# A nanobody against a SAF domain from Actinoplanes lutulentus

The site on this SAF domain-containing protein poses a mixed chemical problem. Exposed strand backbone needs hydrogen-bond partners, a neighboring helix offers only small nonpolar side chains to grip, and acidic residues flank that patch. A binder has to cover the nonpolar surface without leaving the polar groups stranded. All structures and binding effects described here are computed rather than measured, and they may be mistaken.

Target sequence: MVGVPVRLADPTALTLVRAGQRVDLLHPGDPGTAVASNALVLEVSGKGDPTTGGLLLALRPDEAERAVAAADQGFAILIRPG

Starting nanobody: QVQLVESGGGVVQAGGSLRLSCAASGSISNIKRVAWYRQAPGNVRRLVAAILLRSGDTNYEDSVRGRFTISRDNAENTVSLQMNSLKPEDTAIYYCNVWGLINGVIRPNDSWGQGTQVTVSS

A model of the two together, with the target as the first chain:
């Protein structure tokens, strides 16, 4: 597992997620394609600047590579029920 | 910490070519992604091209696709941006940045270099 910071396309979603929850990370240009599934949220950061705020996710190495490839775009997430 | 030094900019006529280089120095254990950005006056810094160092996969802004090529020099651990068929719209300060693995986290470098000016005259 590797930690990867991701930005959200809709930063208001940062208020809906907490550390310890599980999320699916969705491709910015193709939401039908998951970049990562059931990823653990390690940290939520958005204090002071929502344009740089985001999630720190625990990702498998293959998921991390896909997330980093699209790192300049805002991602969508699906929050899994706890 | 990583210090980034961009080079290779200059003044060129439309249709000409330039090759930019990104040199990274300092202590970063495992660079995963290198990207070039540009910033024209009065605009935000925007992605131009990126390369994943493990796979070699590349990504380009639409307006430069087919004209610009990002590539890695494995011998020198540097990344270059070959810019062909330059247009006046490509005039900007060009910056590189890196994503590196530090303490189990892949993150972009916090600081930017001074950039390298590219000016394309008609």
């Amino acid at each position: 597992m590797v930690g990867v910071p991701v930005r959200l396309a809709d930063p208001t979603a940062l208020t809906l997620v907490r550390a310890g929850q599980r999320v699916d990370l969705l491709h910015p240009g193709d939401p039908g394609t998951a970049v990562a599934s059931n990823a653990l949220v390690l940290e939520v950061s958005g204090k002071g600047d929502p344009t740089t705020g985001g999630l720190l996710l625990a990702l498998r190495p293959d998921e991390a590579e896909r997330a980093v490839a699209a790192a300049d775009q805002g991602f969508a997430i699906l929050i899994r029920p706890g | 910490q990583v210090q980034l030094v961009e080079s290779g900019g200059g003044v060129v006529q439309a249709g000409g070519s330039l090759r930019l280089s990104c040199a990274a120095s300092g202590s970063i254990s495992n660079i995963k992604r290198v990207a070039w950005y540009r910033q024209a006056p009065g605009n935000v810094r925007r992605l131009v091209a990126a390369i994943l160092l493990r796979s070699g996969d590349t990504n380009y802004e639409d307006s430069v696709r087919g004209r610009f090529t990002i590539s890695r020099d494995n011998a020198e651990n540097t990344v270059s941006l070959q810019m062909n068929s330059l247009k006046p719209e490509d005039t900007a300060i060009y910056y590189c940045n890196v994503w590196g693995l530090i303490n189990g986290v892949i993150r972009p470098n916090d600081s930017w270099g001074q950039g390298t000016q590219v000016t394309v005259s008609s």

Residues are numbered sequentially along each chain, not by an antibody scheme. In the starting model, the binder's CDR3 lies along the target's N-terminal strand. Its Gly104 and Ile106 form backbone hydrogen bonds with target Gly3, and Val105 rests against the same residue. Ile106 also touches target Val2 and Val68, while Trp99 covers target Val68 and Ala71. In CDR2, Leu52 meets target Glu65 and Ala69. CDR1's Arg33 and the framework's Tyr37 and Leu47 gather around target Asp72.

Each variant is built on the working design, the best so far, and compared with it.

## 1. Position 54

Tyrosine in place of Arg54 ranks far worse. The binder's arginine, in CDR2, only grazes target Glu65, yet with tyrosine the model cannot place the nanobody reliably. Positive charge near this acidic residue may matter even without close contact, or the ring may fit poorly.

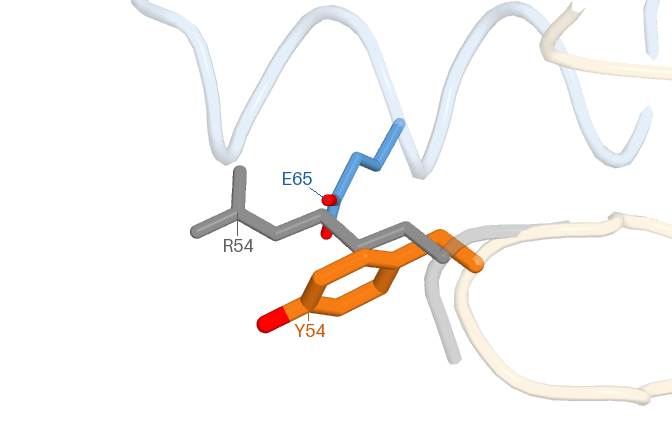
Tyrosine in place of binder Arg54 near target Glu65, with the old side chain gray, the new one orange and the target's residues blue. Each close-up shows one of several predicted models, with close polar atoms joined by dashes; some don't hold up in repeat predictions, and the text doesn't count them.

## 2. Position 104

With phenylalanine in place of Gly104, predicted binding is essentially unchanged. The CDR3 backbone still hydrogen-bonds to target Gly3, and the ring finds no partner. The position apparently has room for a large side chain but gains nothing from bulk alone. The working design keeps glycine.

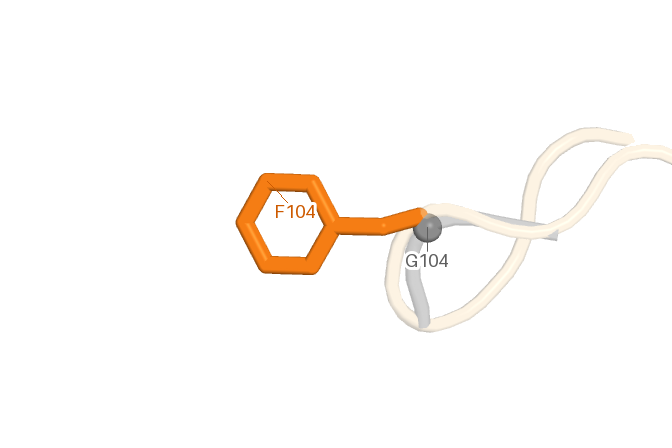
Phenylalanine in place of binder Gly104, with no target residue close enough to be drawn.

## 3. Positions 55 and 101

Asparagine in place of Ser55, together with arginine in place of Leu101, is computed to be strongly unfavorable. Both original residues are peripheral: the serine brushes target Glu65 and the leucine brushes target Val2. The variant has no dependable binding arrangement. Such light contacts do not explain so large a loss, and either substitution could be responsible.

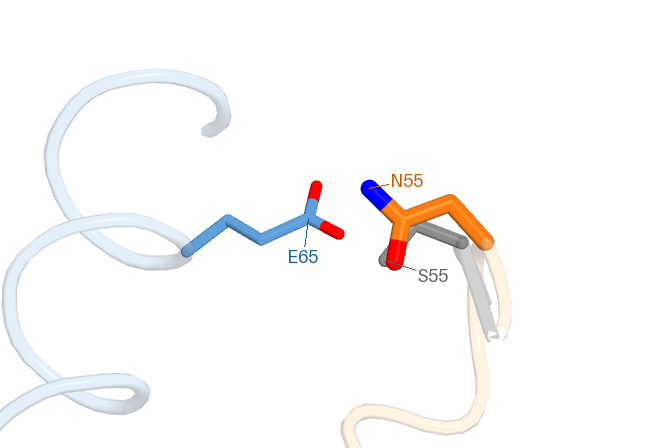
Asparagine in place of binder Ser55 near target Glu65, with the variant laid onto the earlier design's pose.

## 4. Positions 52 and 106

Isoleucine in place of Leu52 and leucine in place of Ile106 make a much poorer predicted binder. Leu52 lies against target Glu65 and Ala69, and Ile106 spans target Val2 and Val68. After the exchange, the complex is no longer modelled with confidence. Both substitutions preserve size and hydrophobicity while moving a branch point, which suggests that shape matters at one or both positions.

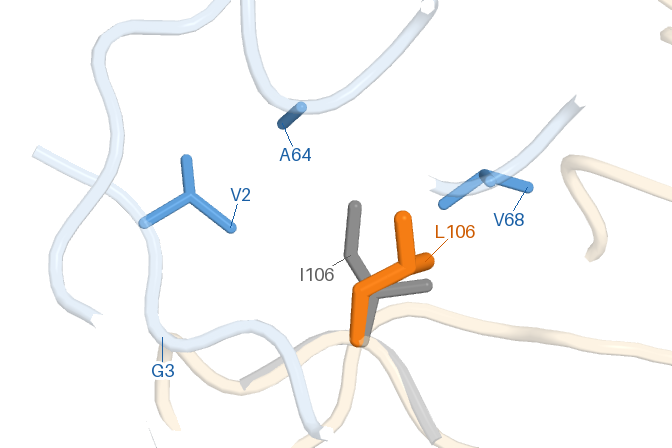
Leucine in place of binder Ile106, beside target Val2, Gly3, Ala64 and Val68.

## 5. Position 104

Arginine in place of Gly104 is predicted to strengthen binding, and this variant becomes the working design. The backbone hydrogen bond to target Gly3 persists and no steady new contact appears, so the contacts leave the gain unexplained. Since phenylalanine makes no difference here, arginine's charge or its long polar reach is a likelier cause than simply replacing a flexible glycine.

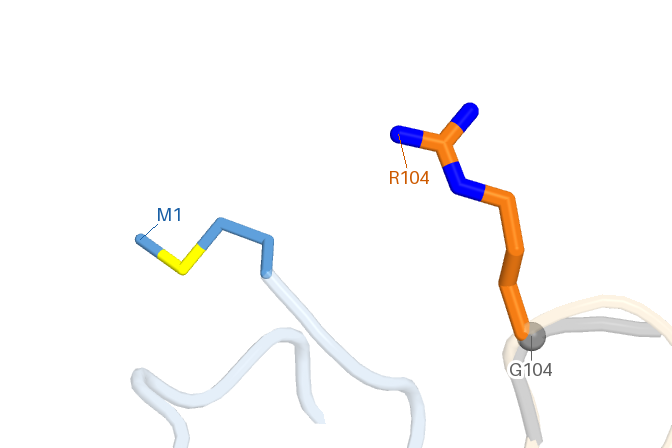
Arginine in place of binder Gly104, near target Met1.

## 6. Position 33

Valine in place of Arg33 is far inferior by the score. The binder's arginine forms a salt bridge with target Asp72, donates a hydrogen bond to the backbone of target Val68 and leans against that valine. With the substitution, no convincing complex emerges. A short hydrocarbon side chain can supply neither polar interaction, which probably accounts for the loss.

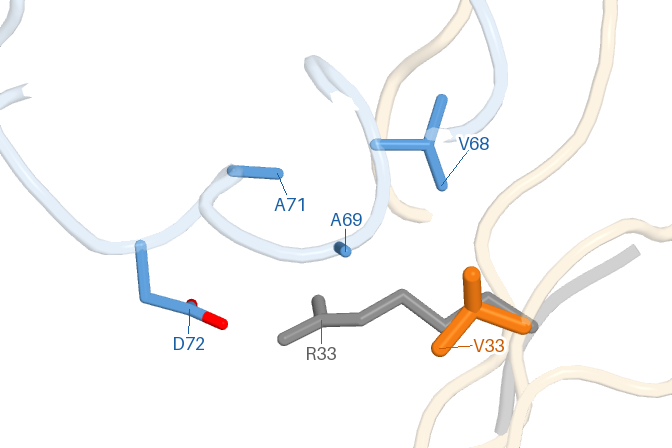
Valine in place of binder Arg33, laid onto the earlier design's pose beside target Val68, Ala69, Ala71 and Asp72.

## 7. Positions 55 and 110

A variant with tyrosine in place of Ser55 and histidine in place of Asp110 ranks worse. The serine's faint contact with target Glu65 disappears, and the tyrosine establishes nothing lasting. Binder position 110, in CDR3, has no steady contact with the target in either form. The cause is unclear and could lie in the binder's own loop conformations.

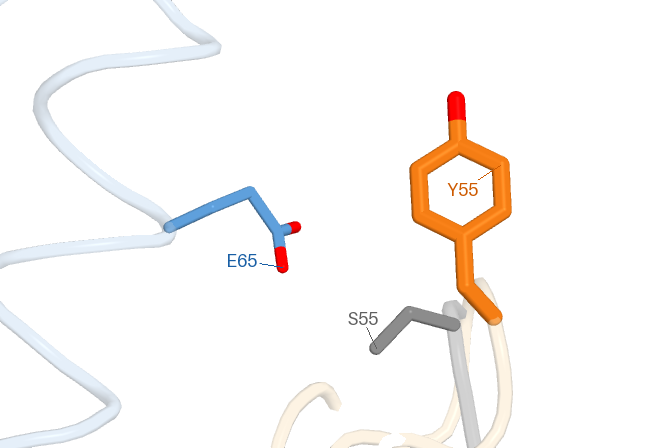
Tyrosine in place of binder Ser55, near target Glu65.

## 8. Positions 101 and 106

Glycine in place of Leu101, combined with serine in place of Ile106, is predicted to weaken binding sharply. The leucine only skims target Val2, whereas the isoleucine fits against both Val2 and Val68. The variant's position on the target is uncertain. Losing the nonpolar bridge between strand and helix is a plausible cause, although glycine may also loosen CDR3.

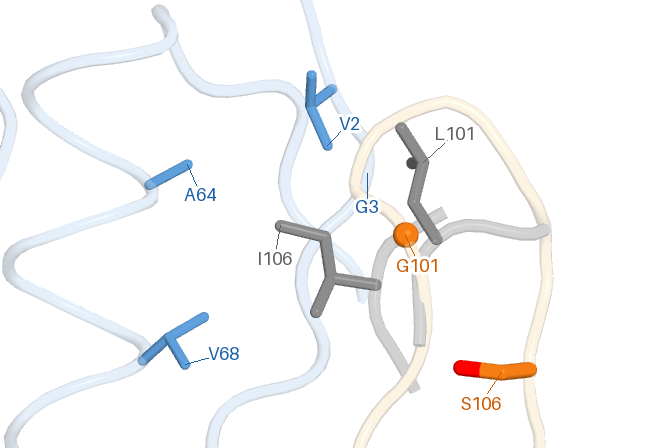
Serine in place of binder Ile106 and glycine in place of Leu101, laid onto the earlier design's pose near target Val2, Gly3, Ala64 and Val68.

## 9. Positions 32 and 33

Arginine in place of Lys32, with lysine in place of Arg33, is computed to be favorable, and both substitutions enter the working design. Lys32 has no stable partner, but Arg32 forms a salt bridge with target Glu65. Lys33 preserves the salt bridge to target Asp72, the hydrogen bond to the Val68 backbone and the packing against Val68. Elsewhere, the binder's Arg107 comes to rest on target Pro5.

CDR1 now pairs a positive charge with each acidic residue. The added salt bridge is an appealing explanation, though neither substitution is tested alone.

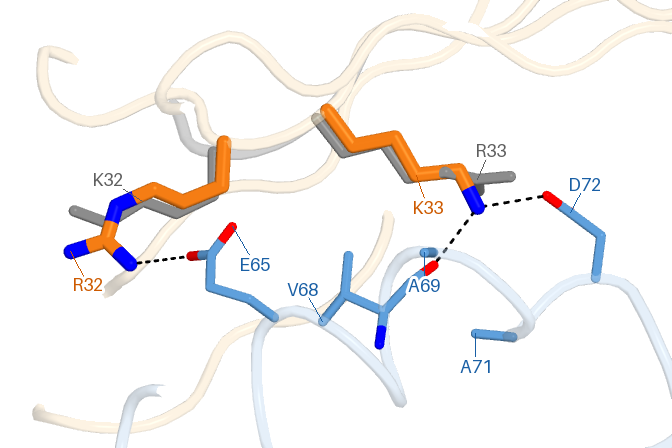
Arginine in place of binder Lys32 and lysine in place of Arg33, with target Glu65, Val68, Ala69, Ala71 and Asp72.

## 10. Positions 33, 104 and 107

Serine in place of Lys33, proline in place of Arg104 and tyrosine in place of Arg107 together rank much worse. In the working design, Lys33 engages target Val68 and Asp72, Arg104 hydrogen-bonds to the backbone of target Gly3 and in this model also Met1, and Arg107 touches target Pro5. The variant yields no trustworthy complex. Serine cannot form the salt bridge, proline lacks a backbone NH and constrains the loop, and every substitution removes a positive charge. Any of these could contribute.

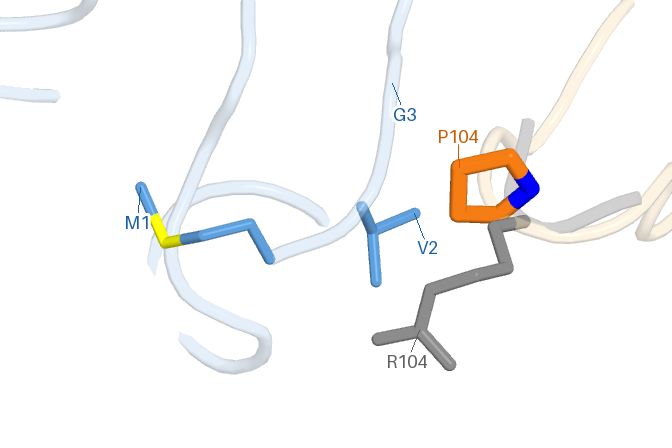
Proline in place of binder Arg104, laid onto the earlier design's pose beside target Met1, Val2 and Gly3.

## 11. Position 52

Valine in place of Leu52 gives a far poorer predicted binder. Both side chains contact target Ala69, but with valine the nanobody shifts on the target. The shorter residue may reach the helix only at the expense of the fit elsewhere. Like the isoleucine in variant 4, valine branches next to the backbone, so this position may need leucine's particular shape.

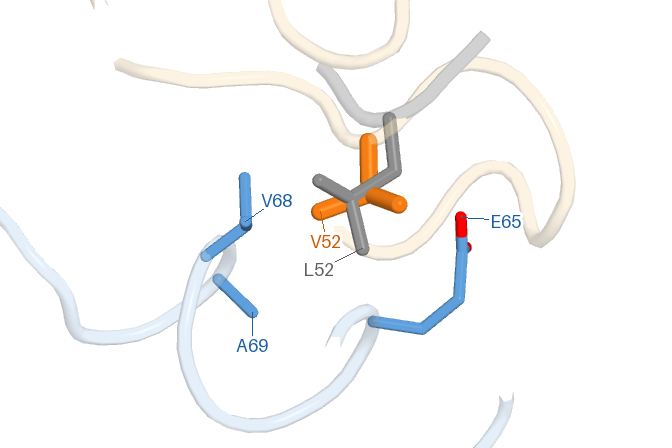
Valine in place of binder Leu52, beside target Glu65, Val68 and Ala69.

## 12. Positions 100, 101 and 107

Leucine in place of Gly100, phenylalanine in place of Leu101 and tryptophan in place of Arg107 are together superior by the score, and the working design takes them all. Position 100 still makes no steady contact with the target, position 101 still just grazes target Val2, and tryptophan takes over the contact with target Pro5. Aromatic faces often stack well on proline rings, and the larger residues might also steady CDR3. With the same partners before and after, the gain cannot be assigned to one substitution.

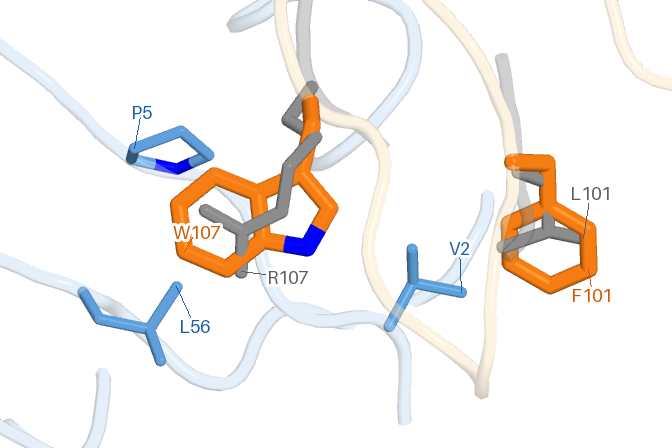
Tryptophan in place of binder Arg107 and phenylalanine in place of Leu101, with target Val2, Pro5 and Leu56.

## 13. Positions 59 and 105

Phenylalanine in place of Asn59, paired with lysine in place of Val105, is computed to be highly unfavorable. In CDR2, the asparagine's slight contact with target Ala69 is lost. The lysine still lies against target Gly3, as valine does. It may suit the largely nonpolar surroundings poorly, or support an extended backbone less well, but its effect cannot be separated from the phenylalanine's.

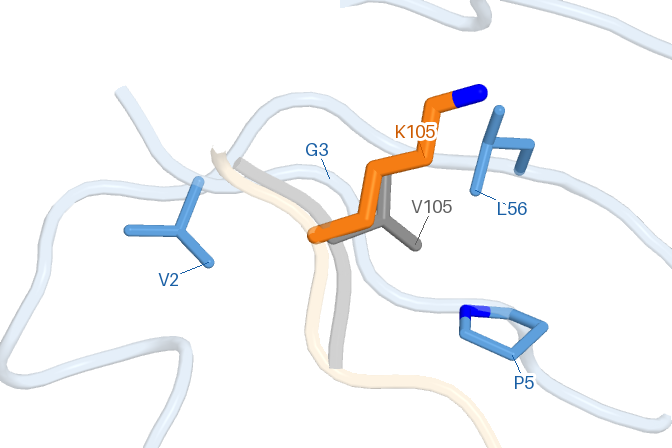
Lysine in place of binder Val105, near target Val2, Gly3, Pro5 and Leu56.

## 14. Positions 101 and 105

Predicted binding falls steeply with tryptophan in place of Phe101 and histidine in place of Val105. The phenylalanine sits at the fringe of target Val2 and the valine against target Gly3, while the variant has no well-defined placement. Either larger ring could crowd the meeting of CDR3 and the target strand.

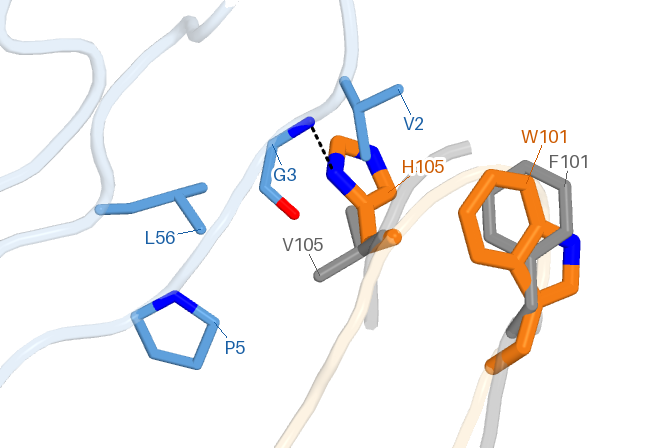
Histidine in place of binder Val105 and tryptophan in place of Phe101, with target Val2, Gly3, Pro5 and Leu56.

## 15. Positions 105, 106 and 108

Serine in place of Val105, glutamine in place of Ile106 and methionine in place of Pro108 prove far inferior by the score. The valine and isoleucine cover target Gly3, Val2 and Val68, and the proline lightly touches target Pro5. The model cannot settle on a complex for this variant. Turning the nonpolar pair polar probably undermines that packing, and removing proline may add flexibility.

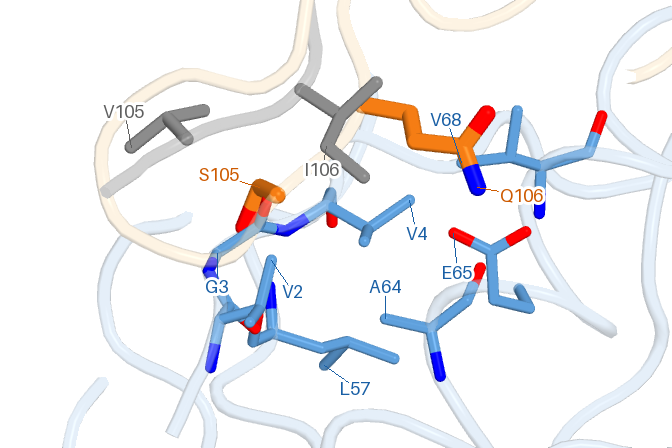
Glutamine in place of binder Ile106 and serine in place of Val105, laid onto the earlier design's pose near target Val2, Gly3, Val4, Leu57, Ala64, Glu65 and Val68.

## 16. Position 105

Aspartate in place of Val105 is predicted to weaken binding greatly. Valine fits against target Gly3, whereas aspartate leaves the nanobody without a credible docking position. Here the substitution stands alone, so this position is itself sensitive. Burying a carboxylate is costly, and aspartate favors strand conformations less than valine does. The variants carrying lysine, histidine and serine are consistent with a preference for a compact, nonpolar, strand-forming residue.

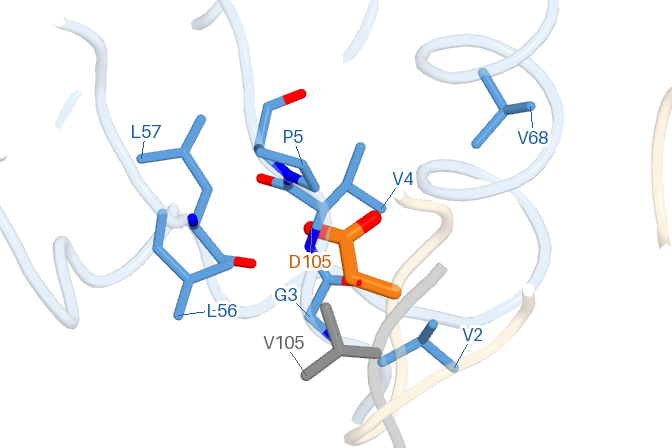
Aspartate in place of binder Val105, laid onto the earlier design's pose among target Val2, Gly3, Val4, Pro5, Leu56, Leu57 and Val68.

## The resulting design

Variant 12 is the best overall. It carries Arg32, Lys33, Leu100, Phe101, Arg104 and Trp107, ranks far better than the starting nanobody and has a confidently predicted interface.

Final sequence: QVQLVESGGGVVQAGGSLRLSCAASGSISNIRKVAWYRQAPGNVRRLVAAILLRSGDTNYEDSVRGRFTISRDNAENTVSLQMNSLKPEDTAIYYCNVWLFINRVIWPNDSWGQGTQVTVSS

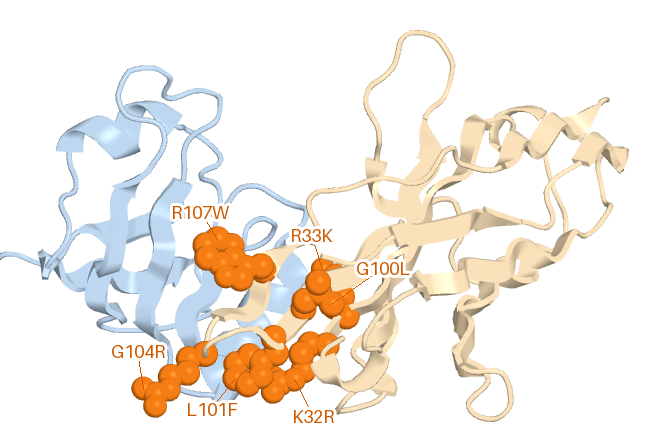
The whole final complex, with the target pale blue, the binder pale orange and side chains that differ from the start shown as orange spheres.

## What this target wants

The predictions favor a CDR3 that pairs with the backbone of target Gly3 through binder positions 104 and 106. Arginine is the preferred residue tried at 104. Val105 supplies compact nonpolar packing, and Ile106, never varied alone, links target Val2 and Val68. Tryptophan at 107, adopted alongside Leu100 and Phe101, covers target Pro5.

On the helix side, they favor leucine at binder position 52 against target Ala69, and long, positive side chains in CDR1: Arg32 for target Glu65, and lysine or arginine at 33 for target Asp72 and the Val68 backbone. The binder's Trp99, Tyr37 and Leu47 keep their contacts in the final design, but alternatives are untested.

The clearest things to avoid in these models are valine at binder position 33 or 52, aspartate at 105 and tyrosine at 54. Polar residues at 105 or 106 and proline at 104 also warrant caution, though that evidence comes mostly from combined substitutions.